# Mutating a nanobody against a yeast DUF952 protein

The target is a DUF952 domain-containing protein from Saccharomycetales.

Target sequence: MVLYKILNEAPAEAAKDGSVPASTVLPLTPLDAKDGFIHLSTGDQLEGTLNAFFSDSTSVVLLYIDAPNSKESPILEGKTGNRPDSIIKWDWVESRKTYFAHIYGNLTNGDITKVVSITKSGARWENLDL

Starting nanobody (both chains are numbered sequentially): QVQLQESGGGLVQAGGSLRLSCAASGHTIGLLAYGWFRQAPGKEREFVGAISWISGSTSYADSVKDRFTISRDNAKNTVYLEMNNLKPEDTAVYYCAATRVFDRDLSDPSLYDYWGQGTQVTVSS

This is the structural model for those sequences.
Amino acid sequence: MVLYKILNEAPAEAAKDGSVPASTVLPLTPLDAKDGFIHLSTGDQLEGTLNAFFSDSTSVVLLYIDAPNSKESPILEGKTGNRPDSIIKWDWVESRKTYFAHIYGNLTNGDITKVVSITKSGARWENLDL
Amino acid sequence: QVQLQESGGGLVQAGGSLRLSCAASGHTIGLLAYGWFRQAPGKEREFVGAISWISGSTSYADSVKDRFTISRDNAKNTVYLEMNNLKPEDTAVYYCAATRVFDRDLSDPSLYDYWGQGTQVTVSS
């Protein structure tokens, strides 16, 4: 299953051209640092999250993350790629009335399979090309 | 929409130098890498070098390594290819390319969605 981290811009640590060691830890966003976990989205959750929190942005970066326990279940425990001590948990988000995947632990360069920049085609985020 | 415009090509004597420019315009926010490619008459397009826009790292084809240098000017949205000690074998149309995707080697032309129209470099003996 592919999970996505939404960023306003790609950090240098995310480069996938072989110039960054796989063990390199990505910086936390201010929100992730405050909450104590890394916020992820499923493909189906991207449009809603982008319009709720990135409506003022004309471009964002998506980090693609393969989740080893990715199923339709809202309550899963999994691991990010090369960090067995980093755990994906699905937590209930009351404001959204559904489960969202969160990483407890670090996200490293090796956990990312792909980095893609996407742009907003109109007034809203829609018709995302994933 | 991204447009790429190469400039700085021309005729130069063997052993000489040229600097090519690739100016990017349009929706350039979010471009992640730029590549330089070249195509000589009757030959396939070949990789020259690339720069990652997010790390600043550069890579080069073996045939141009230590002679060519890629640099950038973020304020101008411009990538440069500085070519030194030019040889007749460097004669080609030079293309700039750019991508919004990192998932494969920067030498792979299929990575790049945006291409310039090219600039001619001719190296005389």
């Amino acid at each position: 299953m592919v999970l996505y981290k939404i960023l306003n811009e790609a950090p240098a640590e995310a480069a996938k051209d072989g110039s960054v060691p796989a063990s390199t830890v990505l910086p936390l966003t201010p929100l992730d640092a405050k909450d104590g976990f890394i916020h992820l989205s499923t493909g189906d959750q991207l449009e809603g999250t982008l319009n709720a929190f990135f409506s003022d942005s004309t471009s964002v970066v998506l980090l693609y993350i393969d989740a080893p326990n990715s199923k339709e279940s809202p309550i899963l425990e999994g691991k990010t790629g090369n960090r067995p001590d980093s755990i994906i948990k699905w937590d209930w988000v009351e404001s959204r009335k559904t489960y969202f995947a969160h990483i407890y632990g670090n996200l490293t360069n090796g956990d990312i399979t792909k980095v893609v920049s996407i742009t907003k085609s109109g007034a809203r985020w829609e018709n995302l090309d994933l | 929409q991204v447009q790429l415009q190469e400039s700085g090509g021309g005729l130069v004597q063997a052993g000489g130098s040229l600097r090519l420019s690739c100016a990017a315009s349009g929706h350039t926010i979010g471009l992640l890498a730029y590549g330089w490619f070249r195509q000589a008459p009757g030959k396939e397009r070949e990789f020259v070098g690339a720069i990652s826009w997010i790390s600043g790292s550069t890579s080069y084809a073996d045939s141009v390594k230590d002679r060519f240098t890629i640099s950038r000017d973020n304020a101008k949205n411009t990538v440069y290819l500085e070519m030194n000690n030019l040889k007749p074998e460097d004669t080609a149309v030079y293309y700039c390319a750019a991508t919004r995707v990192f998932d494969r080697d920067l030498s792979d032309p299929s990575l790049y969605d945006y291409w310039g129209q090219g600039t001619q470099v001719t190296v005389s003996s």

All structures here are computed rather than measured, as is every verdict on whether a mutation strengthens, weakens or maintains binding.

## Trial 1: D103->Q

The CDR3 mutation D103->Q ranks far lower than the starting design and is discarded. The binder's D103 lies against target K114, whereas the glutamine variant has no reliably predicted binding mode. Glutamine is longer and uncharged, so the loss may reflect a weaker attraction to the lysine.

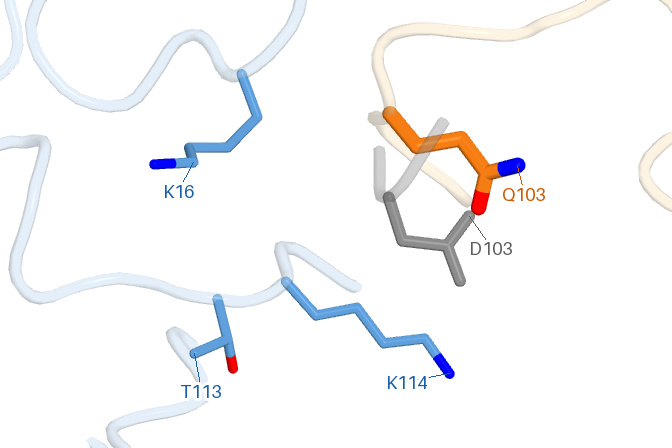
D103->Q near target K16, T113 and K114, with the old side chain in gray, the new one in orange and target residues in blue. Only one of the repeated predictions is pictured each time, with dashes for its possible hydrogen bonds; the text goes by what most predictions agree on, which may be fewer bonds.

## Trial 2: F102->Y

F102->Y, also in CDR3, is strongly disfavored by the calculation, and the starting design stands. The binder's F102 rests on target A15 and K16 while its backbone hydrogen-bonds to that of target V115. With tyrosine, the nanobody cannot be placed with confidence. The only addition is a hydroxyl, which suggests that the site has little tolerance for extra length or polarity at the ring's tip.

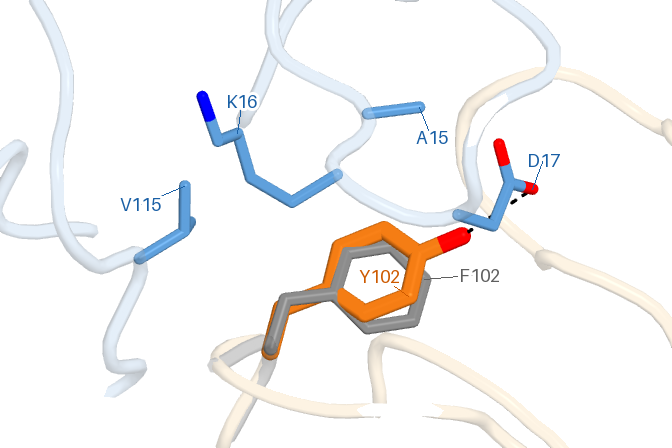
F102->Y beside target A15, K16, D17 and V115.

## Trial 3: I29->V and R104->D

Together, I29->V in CDR1 and R104->D in CDR3 underperform badly in silico and are dropped. The binder's I29 only grazes target S59 and S117, and its R104 has no consistent partner, so the old contacts do not explain why the variant lacks a dependable pose. Reversing a charge is the more drastic change, but this trial cannot separate the two.

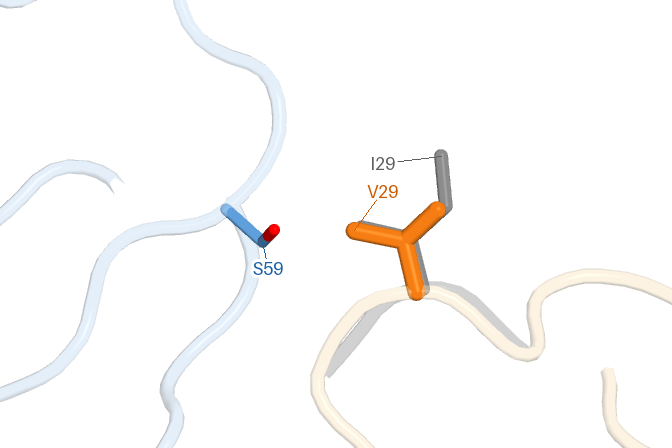
I29->V with target S59.

## Trial 4: S55->Y and R100->T

The variant with S55->Y in CDR2 and R100->T in CDR3 is far inferior by the score and is set aside. The binder's S55 sits at the edge of contact with target A12, A15, D17 and S19, and its R100 forms a backbone-to-backbone hydrogen bond with target S117. No convincing complex emerges after the changes. Tyrosine might crowd the target, or the branched threonine might disturb the backbone pairing.

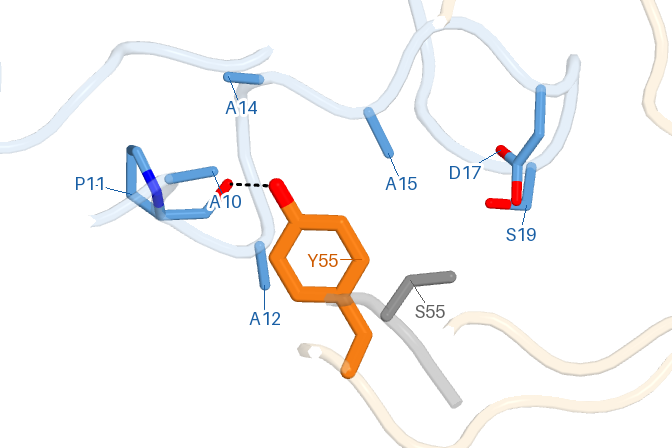
S55->Y among target residues including A12, A15, D17 and S19.

## Trial 5: L32->V and F102->Y

Combining L32->V in CDR1 with F102->Y is predicted to destabilize the complex greatly, so the starting design remains the best design so far. The binder's L32 originally leans on target V115, and a shorter valine might not reach it, although the variant's pose is too uncertain to tell. Since F102->Y causes a large drop by itself, nothing firm follows about valine.

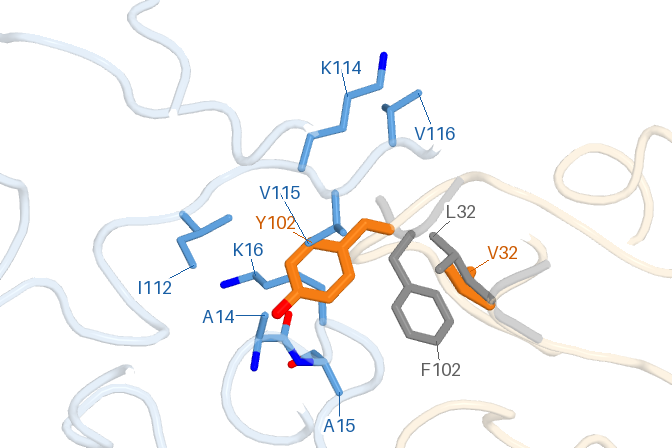
L32->V and F102->Y overlaid on the earlier design's pose, near target A15, K16, V115 and V116.

## Trial 6: I29->V and S55->N

The pair I29->V and S55->N outperforms the starting design in silico, and both mutations are carried forward. The binder's V29 remains peripheral, brushing target T119 as well as S59 and S117. Where serine made only glancing contacts, its N55 packs against target A12 and hydrogen-bonds to target S19. Nearby, binder I54 exchanges target A15 for A12, and binder L32 gains target V116.

Asparagine's longer reach and polar amide offer a plausible explanation, though neither mutation is tested alone. The tolerance of valine here also casts suspicion on R104->D in trial 3.

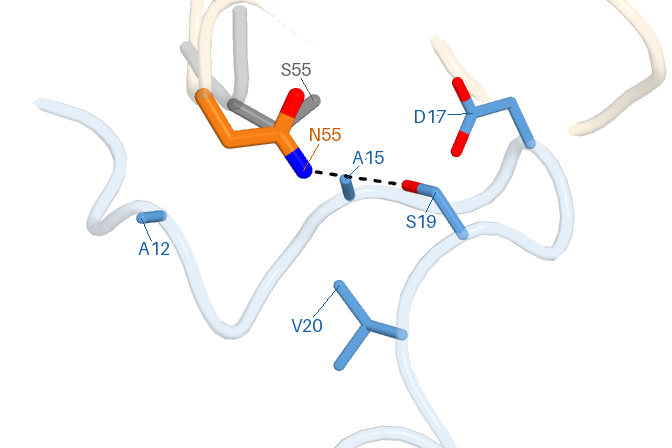
S55->N beside target A12, A15, D17, S19 and V20.

## Trial 7: D105->G

D105->G in CDR3 ranks about level with the best design so far and is not adopted. Neither aspartate nor glycine makes lasting contact with the target. This acidic side chain appears dispensable, unlike the one just two positions earlier in the loop.

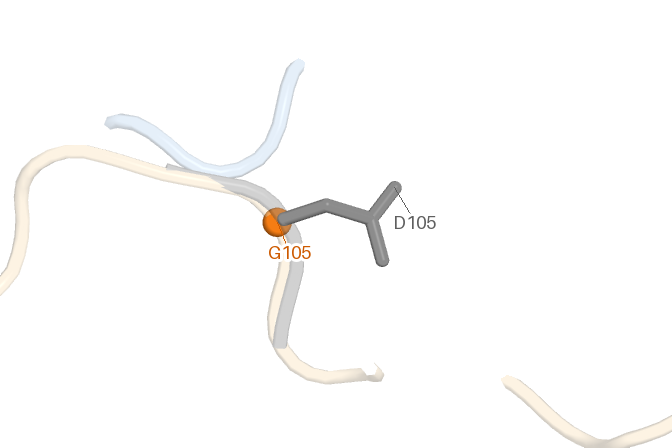
D105->G, with no target residue near enough to be drawn.

## Trial 8: D103->N

With D103->N, the design ranks far below the best design so far, which keeps its aspartate. The contact with target K114 gives way to an uncertain placement of the whole nanobody. Asparagine nearly matches aspartate in size and shape, so this result points to charge more directly than the glutamine variant does.

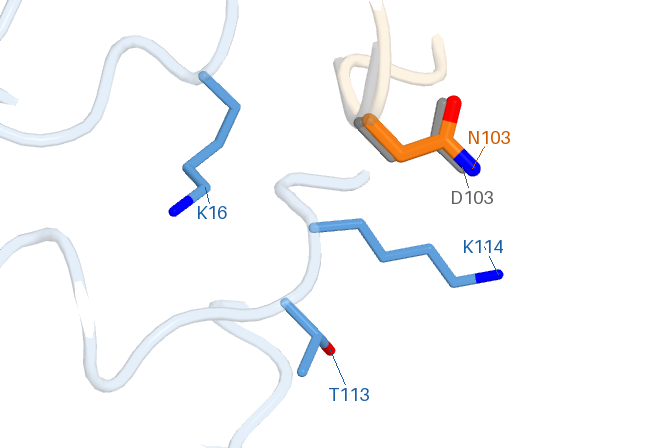
D103->N near target K16, T113 and K114.

## Trial 9: N55->L and F102->M

The calculation heavily disfavors N55->L with F102->M, and neither is retained. Binder L55 touches target A12 and A15, but its hydrocarbon side chain cannot keep the hydrogen bond to target S19. Binder M102 preserves the phenylalanine's contacts with target A15, K16 and D17 and the backbone bond to V115, while binder L32 loses target V116.

The lost hydrogen bond may matter, as may replacing a flat, rigid ring with a flexible chain. Their shares of the penalty cannot be assigned.

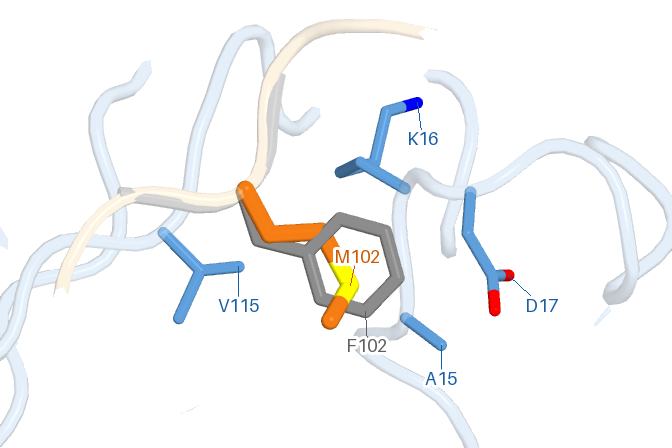
F102->M beside target A15, K16, D17 and V115.

## Trial 10: L32->M

L32->M is predicted to destabilize the complex severely and is rejected. In the best design so far, the binder's L32 sits across V115, V116 and S117 on a target strand; with methionine, no trustworthy pose is found. Both side chains are hydrophobic, so leucine's compact, branched shape is probably what suits this surface.

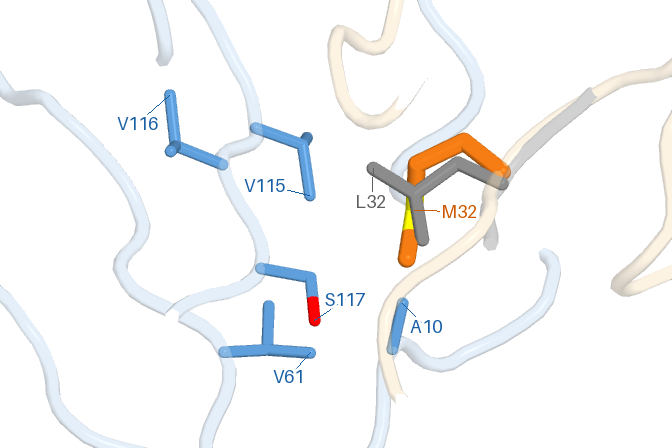
L32->M superimposed on the earlier design's pose, with target A10, V61, V115, V116 and S117.

## Trial 11: D103->S

D103->S underperforms the best design so far by a wide margin and goes no further. Again the contact with target K114 is replaced by an unresolved binding mode. Neutral side chains that are longer, similar and shorter all fare poorly, which suggests a need for negative charge, even though the modelled aspartate contact is packing rather than a defined salt bridge.

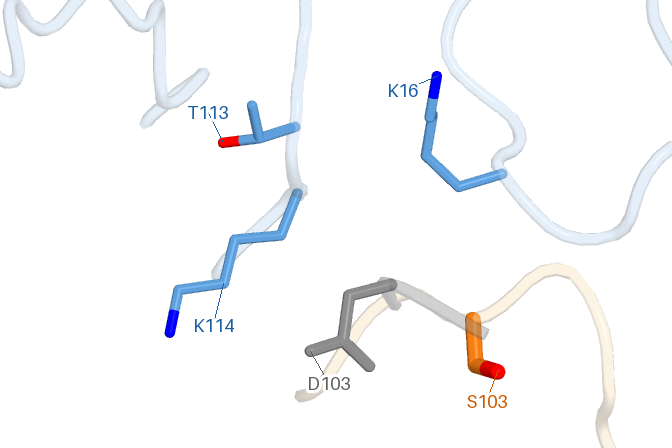
D103->S overlaid on the earlier design's pose, near target K16, T113 and K114.

## Trial 12: R104->Q

R104->Q is essentially neutral by the score, and arginine stays. The binder's R104 skims target K16 and D17, whereas glutamine settles against K16. The closer contact brings no evident benefit, and the positive charge seems unnecessary. This does not establish that a negative charge, as in trial 3, would be tolerated.

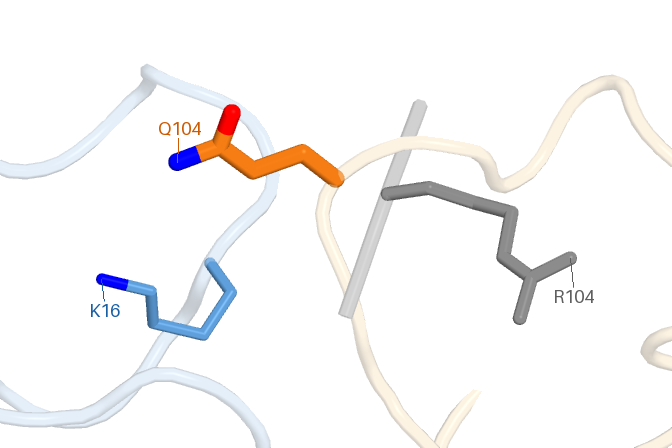
R104->Q with target K16.

## Trial 13: V101->I and L106->V

The CDR3 mutations V101->I and L106->V together rank lower than the best design so far and are not kept. Binder I101 packs against target V116 as valine did, gaining no new partner from its extra carbon. Binder V106 only just reaches target D17, on which leucine rested. That loosened contact is a possible cause, but crowding by isoleucine cannot be excluded.

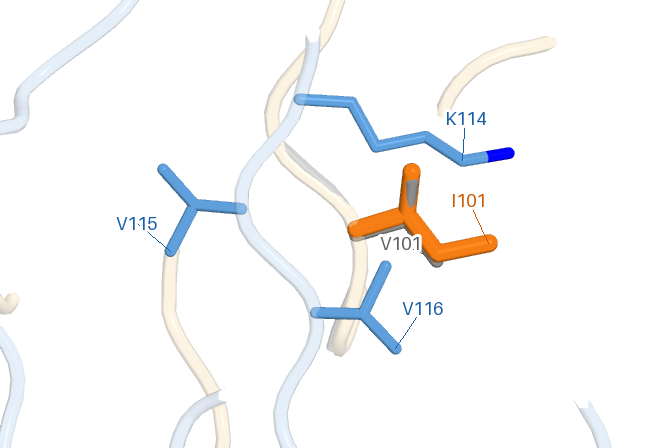
V101->I beside target K114, V115 and V116.

## Trial 14: G30->T

G30->T in CDR1 is predicted to stabilize the complex, and the variant becomes the best design so far. Glycine offers only a backbone hydrogen bond to target S117; threonine keeps it and adds a hydrogen bond to target S59. Binder V29 now packs against target S117 and T119, and binder R100 trades packing on S117 for a further hydrogen bond to that residue's backbone.

This single mutation accounts for the gain. A small hydroxyl-bearing side chain suits the neighboring target serine, and replacing flexible glycine may also steady the loop.

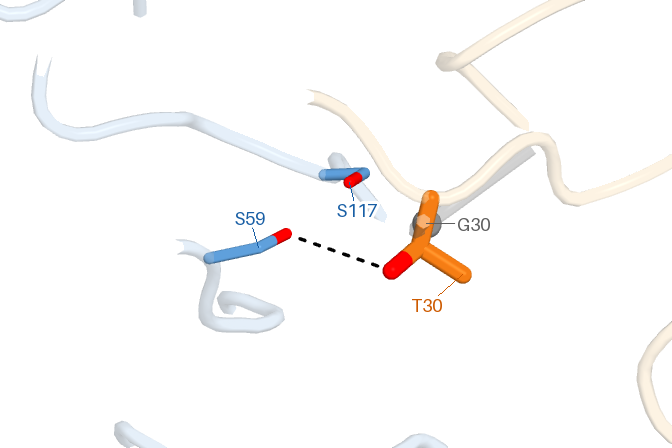
G30->T with target S59 and S117.

## Trial 15: N55->S and F102->Y

N55->S with F102->Y is markedly inferior by the score to the best design so far, and both are discarded. Returning binder position 55 to serine removes the hydrogen bond to target S19 and loosens the contact with A12. Binder Y102 keeps the ring's packing and the backbone bond to target V115, and both it and binder S57 gain hydrogen bonds to target D17.

These new bonds evidently do not compensate. The drop agrees with the earlier tyrosine variants, although the reversion at position 55 may contribute.

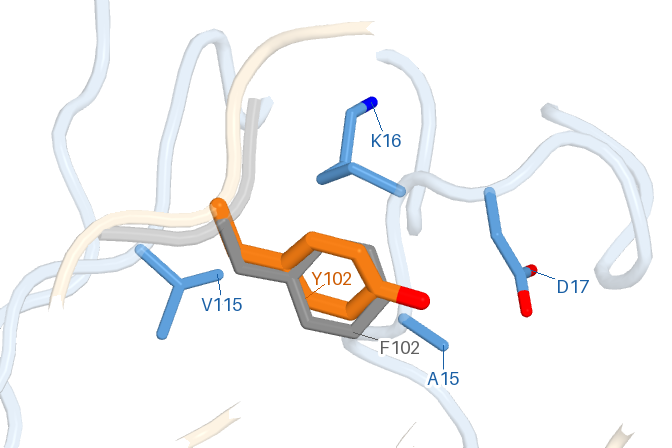
F102->Y beside target A15, K16, D17 and V115.

## The final design

The best design overall comes from trial 14 and carries I29->V, G30->T and S55->N. It ranks far higher than the starting nanobody, and its interface is predicted with confidence.

Final sequence: QVQLQESGGGLVQAGGSLRLSCAASGHTVTLLAYGWFRQAPGKEREFVGAISWINGSTSYADSVKDRFTISRDNAKNTVYLEMNNLKPEDTAVYYCAATRVFDRDLSDPSLYDYWGQGTQVTVSS

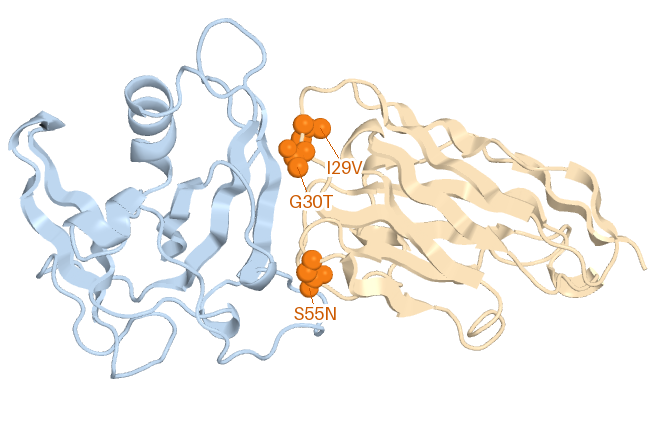
The whole final complex, with the target in pale blue, the binder in pale orange and the side chains that differ from the start as orange spheres.

## What the predictions favor

The modelled interface centers on the target strand from K114 to S117. Binder R100 and F102 pair with its backbone, and R100 also forms a salt bridge with target D129. Along this strand, the predictions favor leucine at binder position 32, aspartate at 103 beside target K114, and phenylalanine at 102, whose ring covers target A15, K16 and D17. Binder V101 and L106 complete the packing on target V116 and D17 and are best left together as they are.

Around this core, the calculation favors modest polar side chains within reach of target serines: threonine at binder position 30 for S59 and, with less direct evidence, asparagine at 55 for S19. Binder V29 supplies packing on target S117 and T119, and I54 on target A10 and A12. Binder positions 104 and 105 accept glutamine and glycine, respectively, without predicted gain.

The clearest changes to avoid are a neutral residue at binder position 103, tyrosine at 102 and methionine at 32. Each looks chemically mild, yet each alone is predicted to weaken binding greatly.